# Fitting a nanobody to a WYL domain protein

The starting design was a 117-residue nanobody set against a WYL domain-containing protein from Streptosporangiaceae. All structures and binding effects described here were computed, not measured.

Target sequence: MPIRTAIAERHRLEFSYKGLPRTVTPWALGITKDGVWRVRAAQVGGFSSSGRAGDDLPKLFDVAGMSGLVLLPEHFEVPLQYRQDDSAFVRLDIQL

Starting nanobody: QVQLQESGGGLVEAGGSLRLSCLGSGLFDSDNTGGWFRQAPGKEREFVASINARIGRTNYADSVKGRFTISRDNAKNTVYLQMSSLKPEDTAVYYCAGRDYRGKEVWGQGTQVTVSS

This is the structural model for those sequences.
């Protein structure tokens, strides 16, 4: 599963989401309160719906909405603002 | 300083074709993503198509799938948008977009496409 590998080895991840290309640094994978699998990730490339990208704030991505997942060879450093045990998740699968 | 320059816009009859070009020296020769957006009068800018230069992945807005094709010529540092089966609702200013090394979006000045019925 590319998402777990990307978090475990700190790789960038690329996928299509809501019809747009996204390049992210993934931080955590788990289940949120509504029972949905989500990834907390910072978008570092691609485009958002308004054409803005490179927002430093991490977003929750619905795993079911991700398509064409590609594990990229670039690594990333654990971000300074990163905190373990993201409270959005009721069950964490893997995190940085 | 990186600059994007669009060309190829114009007036075309419905059902016709146009090819837009975006020259983006230093933007499209790495793993940066290039793309096209459009803005019709009184509407918000909307995504049209993108190409990831590194992996060749393309994305299209639903409204243009099957009619538009995005491509890249690495030797010319140029991204193309081939538009076919044009409709009056495709009328807009088309903007090329990309990202510089720091991840900041770079935009062109736009090229007008007008599709007459």
């Amino acid at each position: 599963m590319p998402i777990r590998t990307a978090i475990a080895e700190r790789h960038r991840l690329e996928f299509s989401y809501k019809g747009l290309p996204r390049t992210v640094t993934p931080w955590a994978l788990g289940i949120t309160k509504d029972g949905v699998w989500r990834v907390r990730a910072a978008q570092v490339g691609g485009f958002s719906s308004s054409g803005r990208a490179g927002d430093d704030l991490p977003k929750l991505f619905d795993v079911a909405g991700m398509s064409g997942l590609v594990l990229l060879p670039e690594h990333f450093e654990v971000p300074l603002q990163y905190r373990q045990d993201d409270s959005a998740f009721v069950r964490l699968d893997i995190q940085l | 300083q990186v600059q994007l320059q669009e060309s190829g816009g114009g007036l075309v009859e419905a059902g016709g074709s146009l090819r837009l070009s975006c020259l983006g020296s230093g933007l499209f020769d790495s793993d940066n993503t290039g793309g096209w957006f459009r803005q019709a009068p009184g509407k918000e800018r909307e995504f049209v198509a993108s190409i990831n230069a590194r992996i060749g992945r393309t994305n299209y807005a639903d409204s243009v799938k099957g009619r538009f094709t995005i491509s890249r010529d690495n030797a010319k540092n140029t991204v193309y948008l081939q538009m076919s089966s044009l409709k009056p609702e495709d009328t807009a200013v088309y903007y090329c977009a990309g990202r510089d090394y720091r991840g900041k979006e770079v935009w062109g000045q736009g090229t007008q496409v007008t599709v007459s019925s």

Numbering runs sequentially along each chain, without an antibody scheme. The nanobody's Thr33, Phe37, Ser50 and Ala97 gathered around target Phe47, while its own Phe47 rested on target Leu20 and Pro21. In CDR2, Arg54 and Arg57 formed salt bridges with target Glu74 and Glu14. CDR3 lay along the target's glycine-rich loop, where Arg99 hydrogen-bonded to the Gly46 backbone.

## The CDR1 and CDR2 edge

The first variant put glycine in place of Asp31 and leucine in place of Arg54, and it was inferior by the score. Asp31 had no lasting partner, but Arg54 had leaned on target Pro73 and paired with Glu74. Leucine cannot form that salt bridge, a plausible cost, although the variant gave no reliable pose to check.

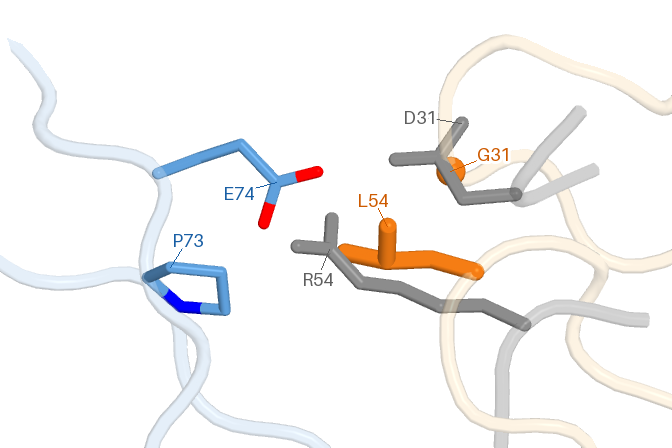
Leucine for Arg54 and glycine for Asp31 near target Pro73 and Glu74, with old side chains gray, new ones orange and target residues blue. Throughout, dashed lines are the polar contacts of just the one model drawn; the description keeps to bonds found in a majority of the models.

Next came isoleucine in place of Asp31, proline in place of Thr33, alanine in place of Gly34 and phenylalanine in place of Asn59. Computed binding went down. Phenylalanine could not keep Asn59's hydrogen bond to target Ser16, and proline may have distorted CDR1 beside target Gly46 and Phe47. With the pose uncertain, neither could be singled out.

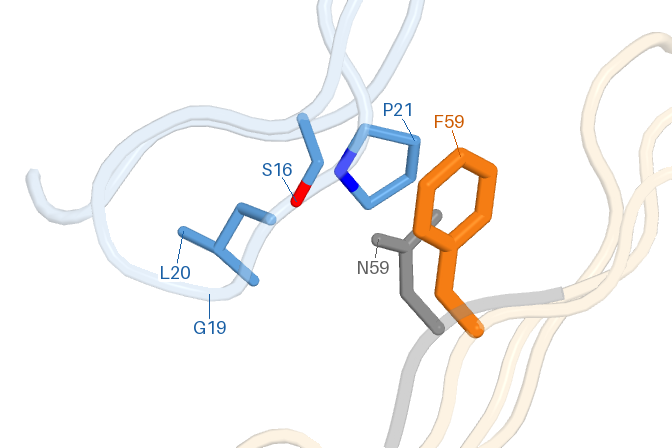
Phenylalanine for Asn59, with target Ser16, Gly19, Leu20 and Pro21.

## CDR3 and the glycine-rich loop

Another variant carried isoleucine in place of Gly34, valine in place of Gly98, asparagine in place of Gly103 and glutamine in place of Glu105. It was predicted to strengthen binding and became the running best. Where glycine had made only glancing contact, Asn103 hydrogen-bonded to the backbone of target Gln43. Gln105 kept the contact with target Gly51, reached Phe47 and hydrogen-bonded to Ser48. Amides can both donate and accept hydrogen bonds, which suits an exposed loop.

Ile34 and Val98 only grazed target Phe47, like the glycines before them. Elsewhere, Asn52 gained a hydrogen bond to target Glu14, Asp31 met target Arg12 and Glu74, and Ser50 drew away from the surface. The gain belonged to the edits as a group.

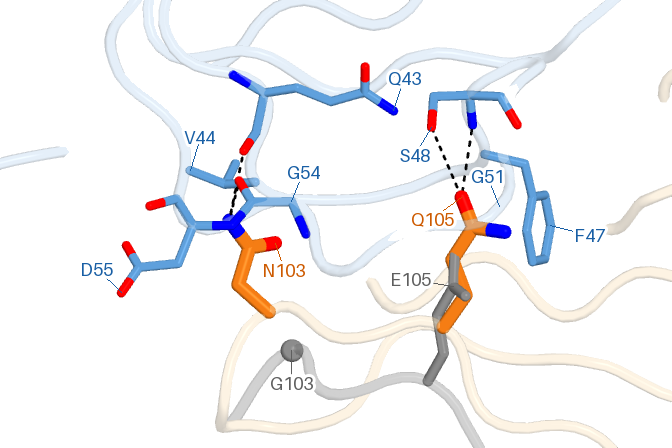
Glutamine for Glu105 and asparagine for Gly103, with target Gln43, Phe47 and Ser48.

Glutamate in place of Gln105, a reversion, was predicted to destabilize the complex greatly. No dependable pose emerged. Glutamate lacks the amide hydrogens that glutamine could offer target Ser48 and adds a negative charge, either of which may have mattered in this background.

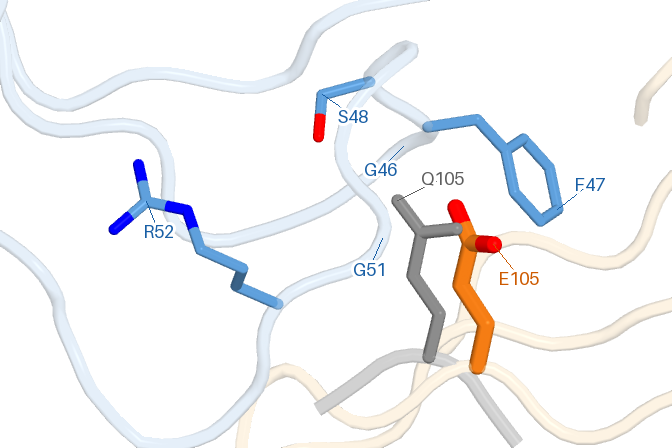
Glutamate for Gln105, with target Phe47, Ser48 and Gly51.

Arginine in place of Lys104 left computed binding essentially unchanged, and Lys104 stayed. Neither side chain held a contact with the target, so exchanging one positive charge for another apparently mattered little.

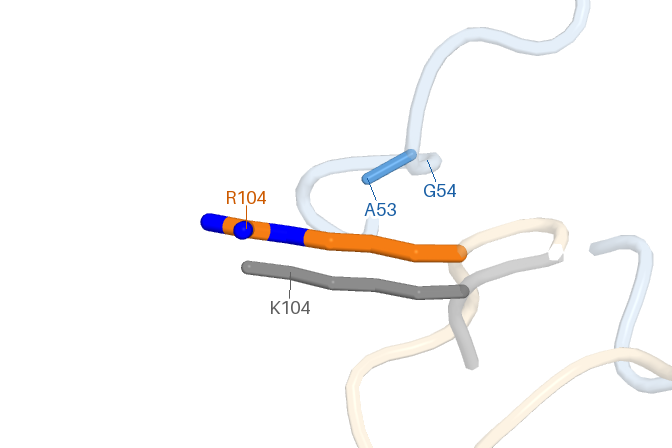
Arginine for Lys104, with target Ala53 and Gly54.

Glycine in place of Ser50, tryptophan in place of Arg57, leucine in place of Ala97 and tyrosine in place of Asn103 together proved far inferior by the score. Arg57 and Asn103 had hydrogen-bonded to the target backbone at Gly68 and Gln43, and Ala97 had sat against target Phe47. Larger side chains may have crowded these sites, but no trustworthy pose was available to show it.

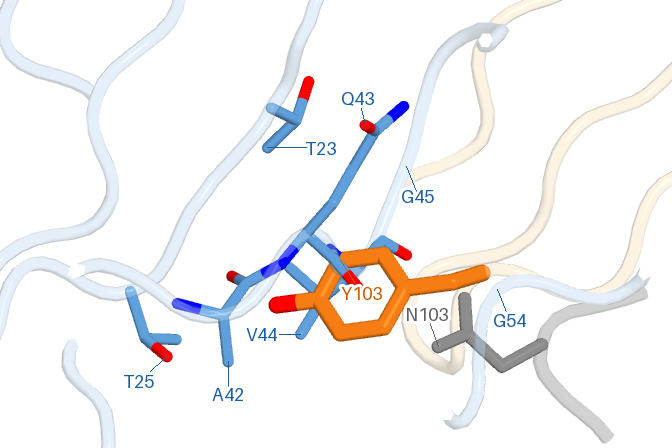
Tyrosine for Asn103, with the variant laid onto the earlier pose beside target Gln43, Val44 and Gly45.

## Around the target's Glu14 and Phe47

With isoleucine in place of Thr33, computed binding went up, and the edit was carried forward. Threonine had touched target Pro21 and Gly46; isoleucine kept both and extended to Glu14. Both residues branch close to the backbone, so isoleucine probably preserved the fit while offering more hydrocarbon surface to the proline ring and its neighbors.

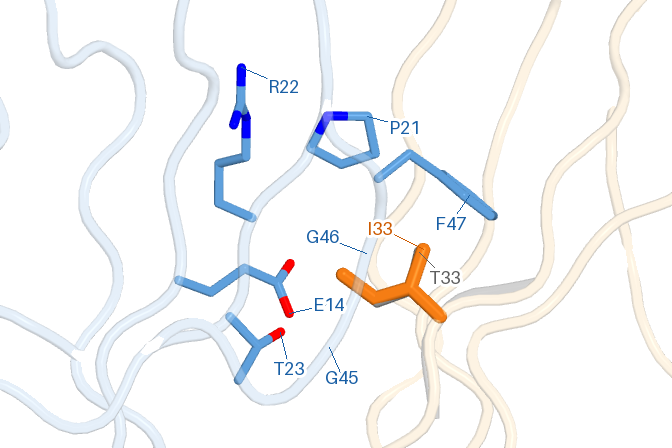
Isoleucine for Thr33, with target Glu14, Pro21 and Gly46.

Glycine in place of Asn52 was predicted to weaken binding sharply. The hydrogen bond to target Glu14 vanished, as did the salt bridge from Arg57 to that glutamate. Added packing by Ile33 and Arg57 did not compensate. Position 52 seemed to help organize the polar contacts around Glu14.

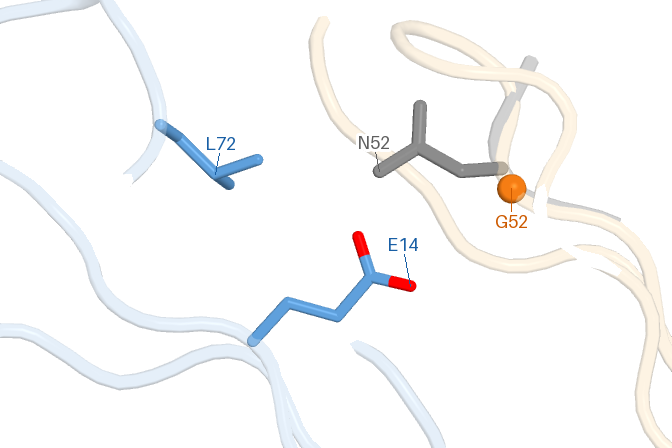
Glycine for Asn52, with target Glu14 and Leu72.

A variant with asparagine in place of both Gly35 and Arg99 sent computed binding steeply down. Arg99 had lain along target Gly45 and hydrogen-bonded to the Gly46 backbone, probably beyond asparagine's reach. A side chain at 35 might also have crowded target Phe47. The pose was too uncertain to distinguish these ideas.

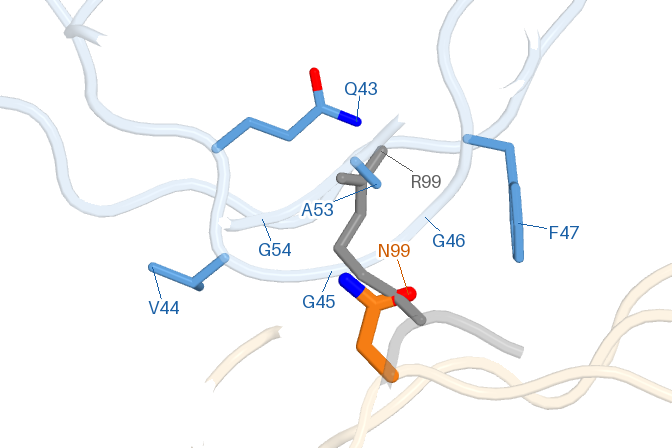
Asparagine for Arg99, with target Gly45, Gly46 and Phe47.

Lysine in place of Asn52 came out about level by the score and was not kept. It replaced the hydrogen bond to target Glu14 with a salt bridge and packing. Meanwhile, Ile33 shifted from target Glu14 to Phe47, and Arg57 lost its bond to the Gly68 backbone. Taken with the glycine result, this suggested that position 52 needed to engage Glu14, with either an amide or a positive charge.

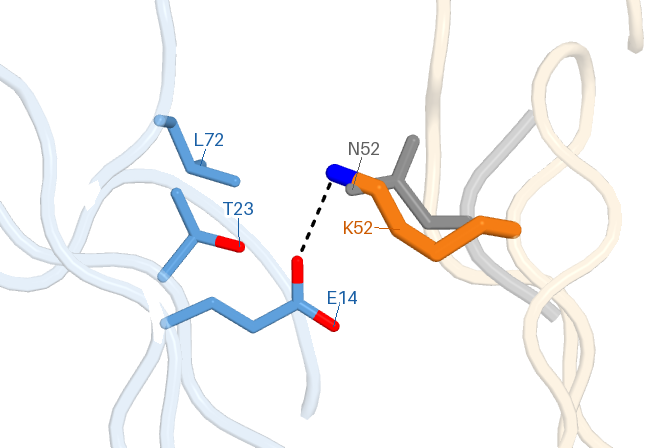
Lysine for Asn52, with target Glu14, Thr23 and Leu72.

Threonine in place of Ile34, combined with aspartate in place of Ser50, was predicted to destabilize the complex severely. The old residues had merely brushed target Phe47 and Pro21, and the variant could not be placed reliably, so contacts explained little. Burying an acid beside the nonpolar proline was one possible penalty.

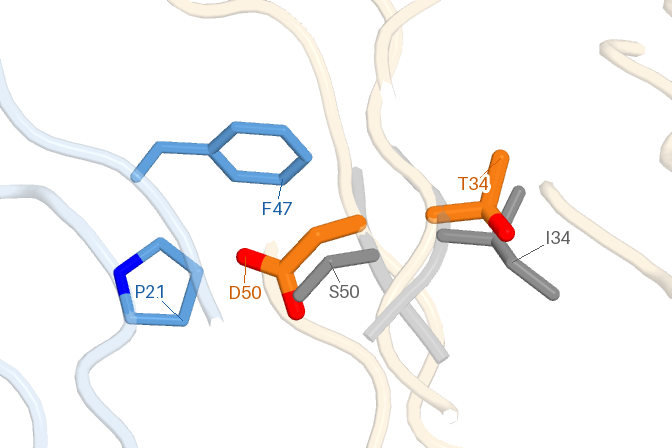
Aspartate for Ser50 and threonine for Ile34, with target Pro21 and Phe47.

## The CDR3 face and its neighbors

The following variant had alanine in place of Gly35, valine in place of Ala97, isoleucine in place of Arg99 and histidine in place of Asn103. It was far inferior by the score, with no convincing pose. Isoleucine's side chain could not reproduce Arg99's bond to target Gly46, and histidine might not have matched Asn103's fit at target Gln43 and Asp56. The other edits added bulk near target Phe47.

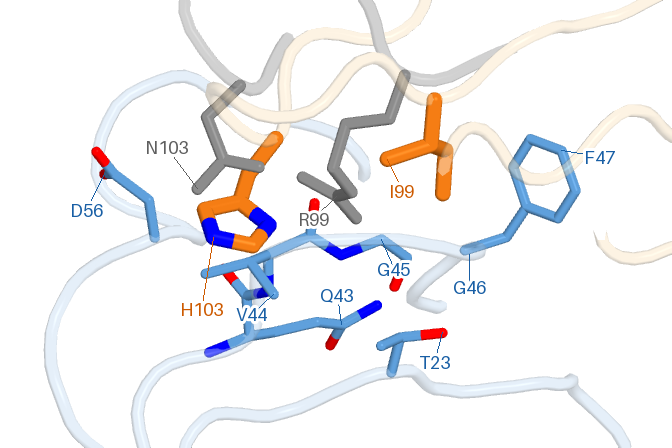
Histidine for Asn103 and isoleucine for Arg99, with the variant laid onto the earlier pose beside target Gln43, Gly46 and Asp56.

Leucine in place of Ile33, aspartate in place of Asn52, threonine in place of Val98 and lysine in place of Arg99 were tried together. Computed binding fell a long way, and the pose was unresolved. Though chemically modest, the edits put a negative charge where Asn52 had bonded to target Glu14. They also reshaped the side chains on either side of target Gly46, so the cause remained open.

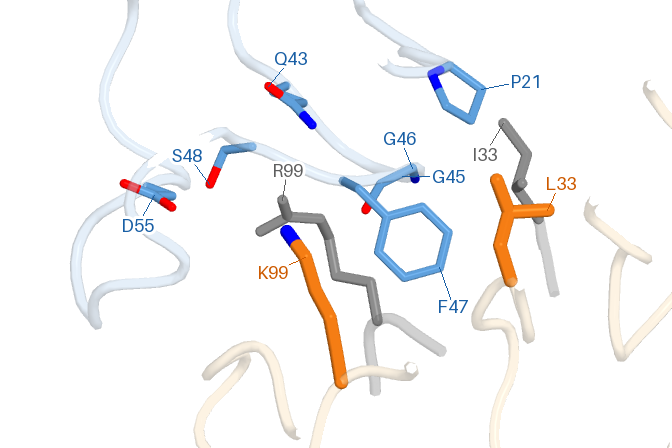
Leucine for Ile33 and lysine for Arg99, with target Pro21, Gly45 and Gly46.

Glutamate in place of Gln105 was then tried with Ile33 present. Computed binding held roughly steady, and glutamine stayed. Glu105 kept contact with target Phe47 and the Ser48 backbone but lost Gly51 and the Ser48 side chain. Elsewhere, Ile33 reached target Arg22 and Ile55 reached Leu72. The earlier penalty therefore was not a fixed property of glutamate; perhaps Ile33 made the pose more tolerant.

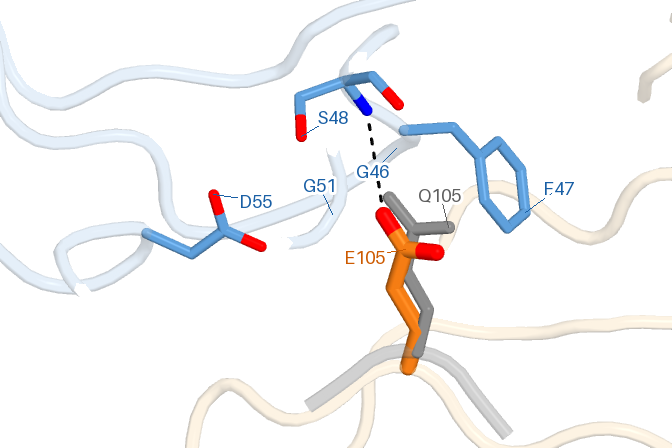
Glutamate for Gln105 in the Ile33 background, with target Phe47, Ser48 and Gly51.

## CDR1, CDR2 and the acidic patch

Glycine in place of Asp31, paired with aspartate in place of Asn32, was predicted to stabilize the complex and became the running best. Asp31 had been sitting close to target Glu74, so removing it plausibly relieved repulsion between like charges. Neither new residue held a target contact, but Ile55 settled onto target Leu72 and Arg57 onto Gly68. Gly31 had also appeared in the first variant, with different companions, and was never tested alone.

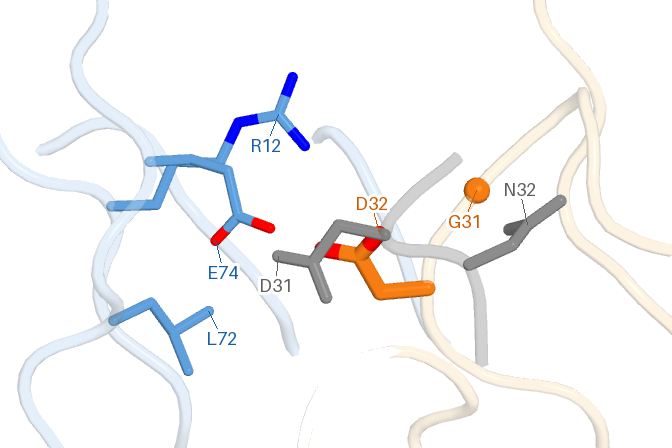
Glycine for Asp31 and aspartate for Asn32, with the old binder laid onto the new pose near target Arg12, Leu72 and Glu74.

Methionine in place of Ile33 was predicted to weaken binding substantially. It touched the same target residues, Glu14, Pro21, Gly46 and Phe47, so its own contacts did not explain the drop. However, Ile55 and Arg57 lost their packing on target Leu72 and Gly68. A flexible, unbranched chain may have supported the arrangement less well than isoleucine.

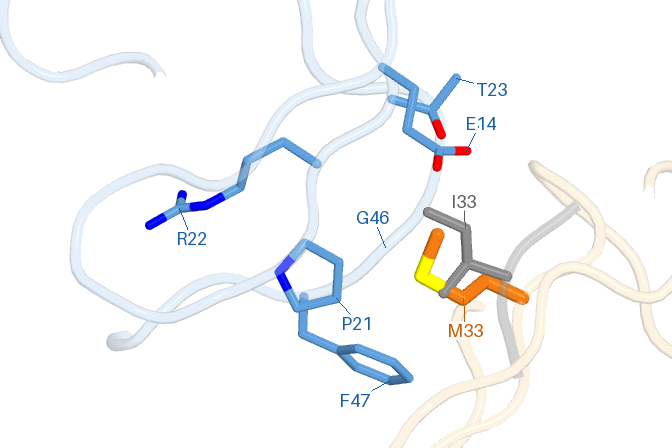
Methionine for Ile33, with target Glu14, Pro21, Gly46 and Phe47.

Arginine in place of Gly35, histidine in place of Asn52, methionine in place of Arg57 and leucine in place of Asn59 made a variant far inferior by the score. It had no credible pose. The edits disturbed both polar partners of target Glu14, removed the side chains bonding to target Gly68 and Ser16, and introduced a long, charged residue near target Phe47. Any of these could have contributed.

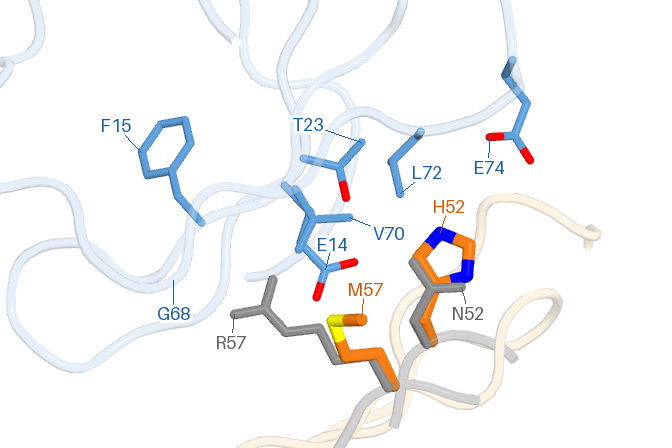
Methionine for Arg57 and histidine for Asn52, with the variant laid onto the earlier pose beside target Glu14, Gly68 and Val70.

## What this target wants

The best design overall carried Gly31, Asp32, Ile33, Ile34, Val98, Asn103 and Gln105. It was far superior to the start by the score, with a moderately confident predicted interface.

Final nanobody: QVQLQESGGGLVEAGGSLRLSCLGSGLFDSGDIIGWFRQAPGKEREFVASINARIGRTNYADSVKGRFTISRDNAKNTVYLQMSSLKPEDTAVYYCAVRDYRNKQVWGQGTQVTVSS

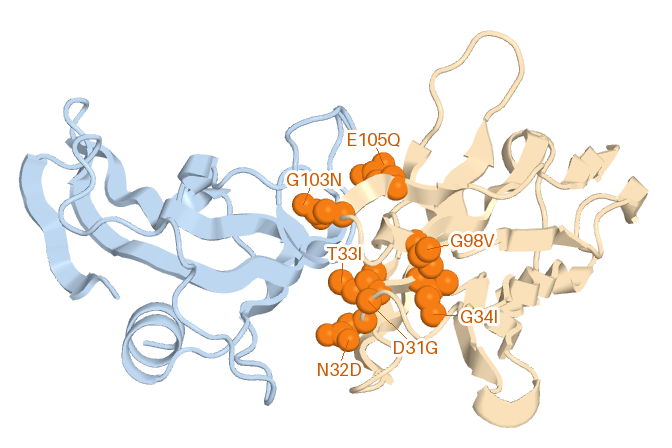
The final complex, with the target pale blue, the binder pale orange and side chains that differ from the start as orange spheres.

The predictions favor a nonpolar center, with the binder's Ile33, Phe37, Phe47 and Ala97 covering target Leu20, Pro21 and Phe47. Position 33 did best with compact, branched isoleucine. Around that center they favor polar partners: asparagine or lysine at 52 and arginine at 57 for target Glu14, Arg54 for Glu74, and Asn59 for Ser16. In CDR3, Arg99 served target Gly46 and Asp55, Asn103 the Gln43 backbone, and Gln105 the Ser48 backbone, with glutamate at 105 tolerated only in the Ile33 background.

The clearest edits to avoid are glycine at 52 and methionine at 33. Combined edits also argue, less firmly, against an acid at 31 beside target Glu74, added bulk at 35 or 97, and replacing the arginines at 54, 57 and 99.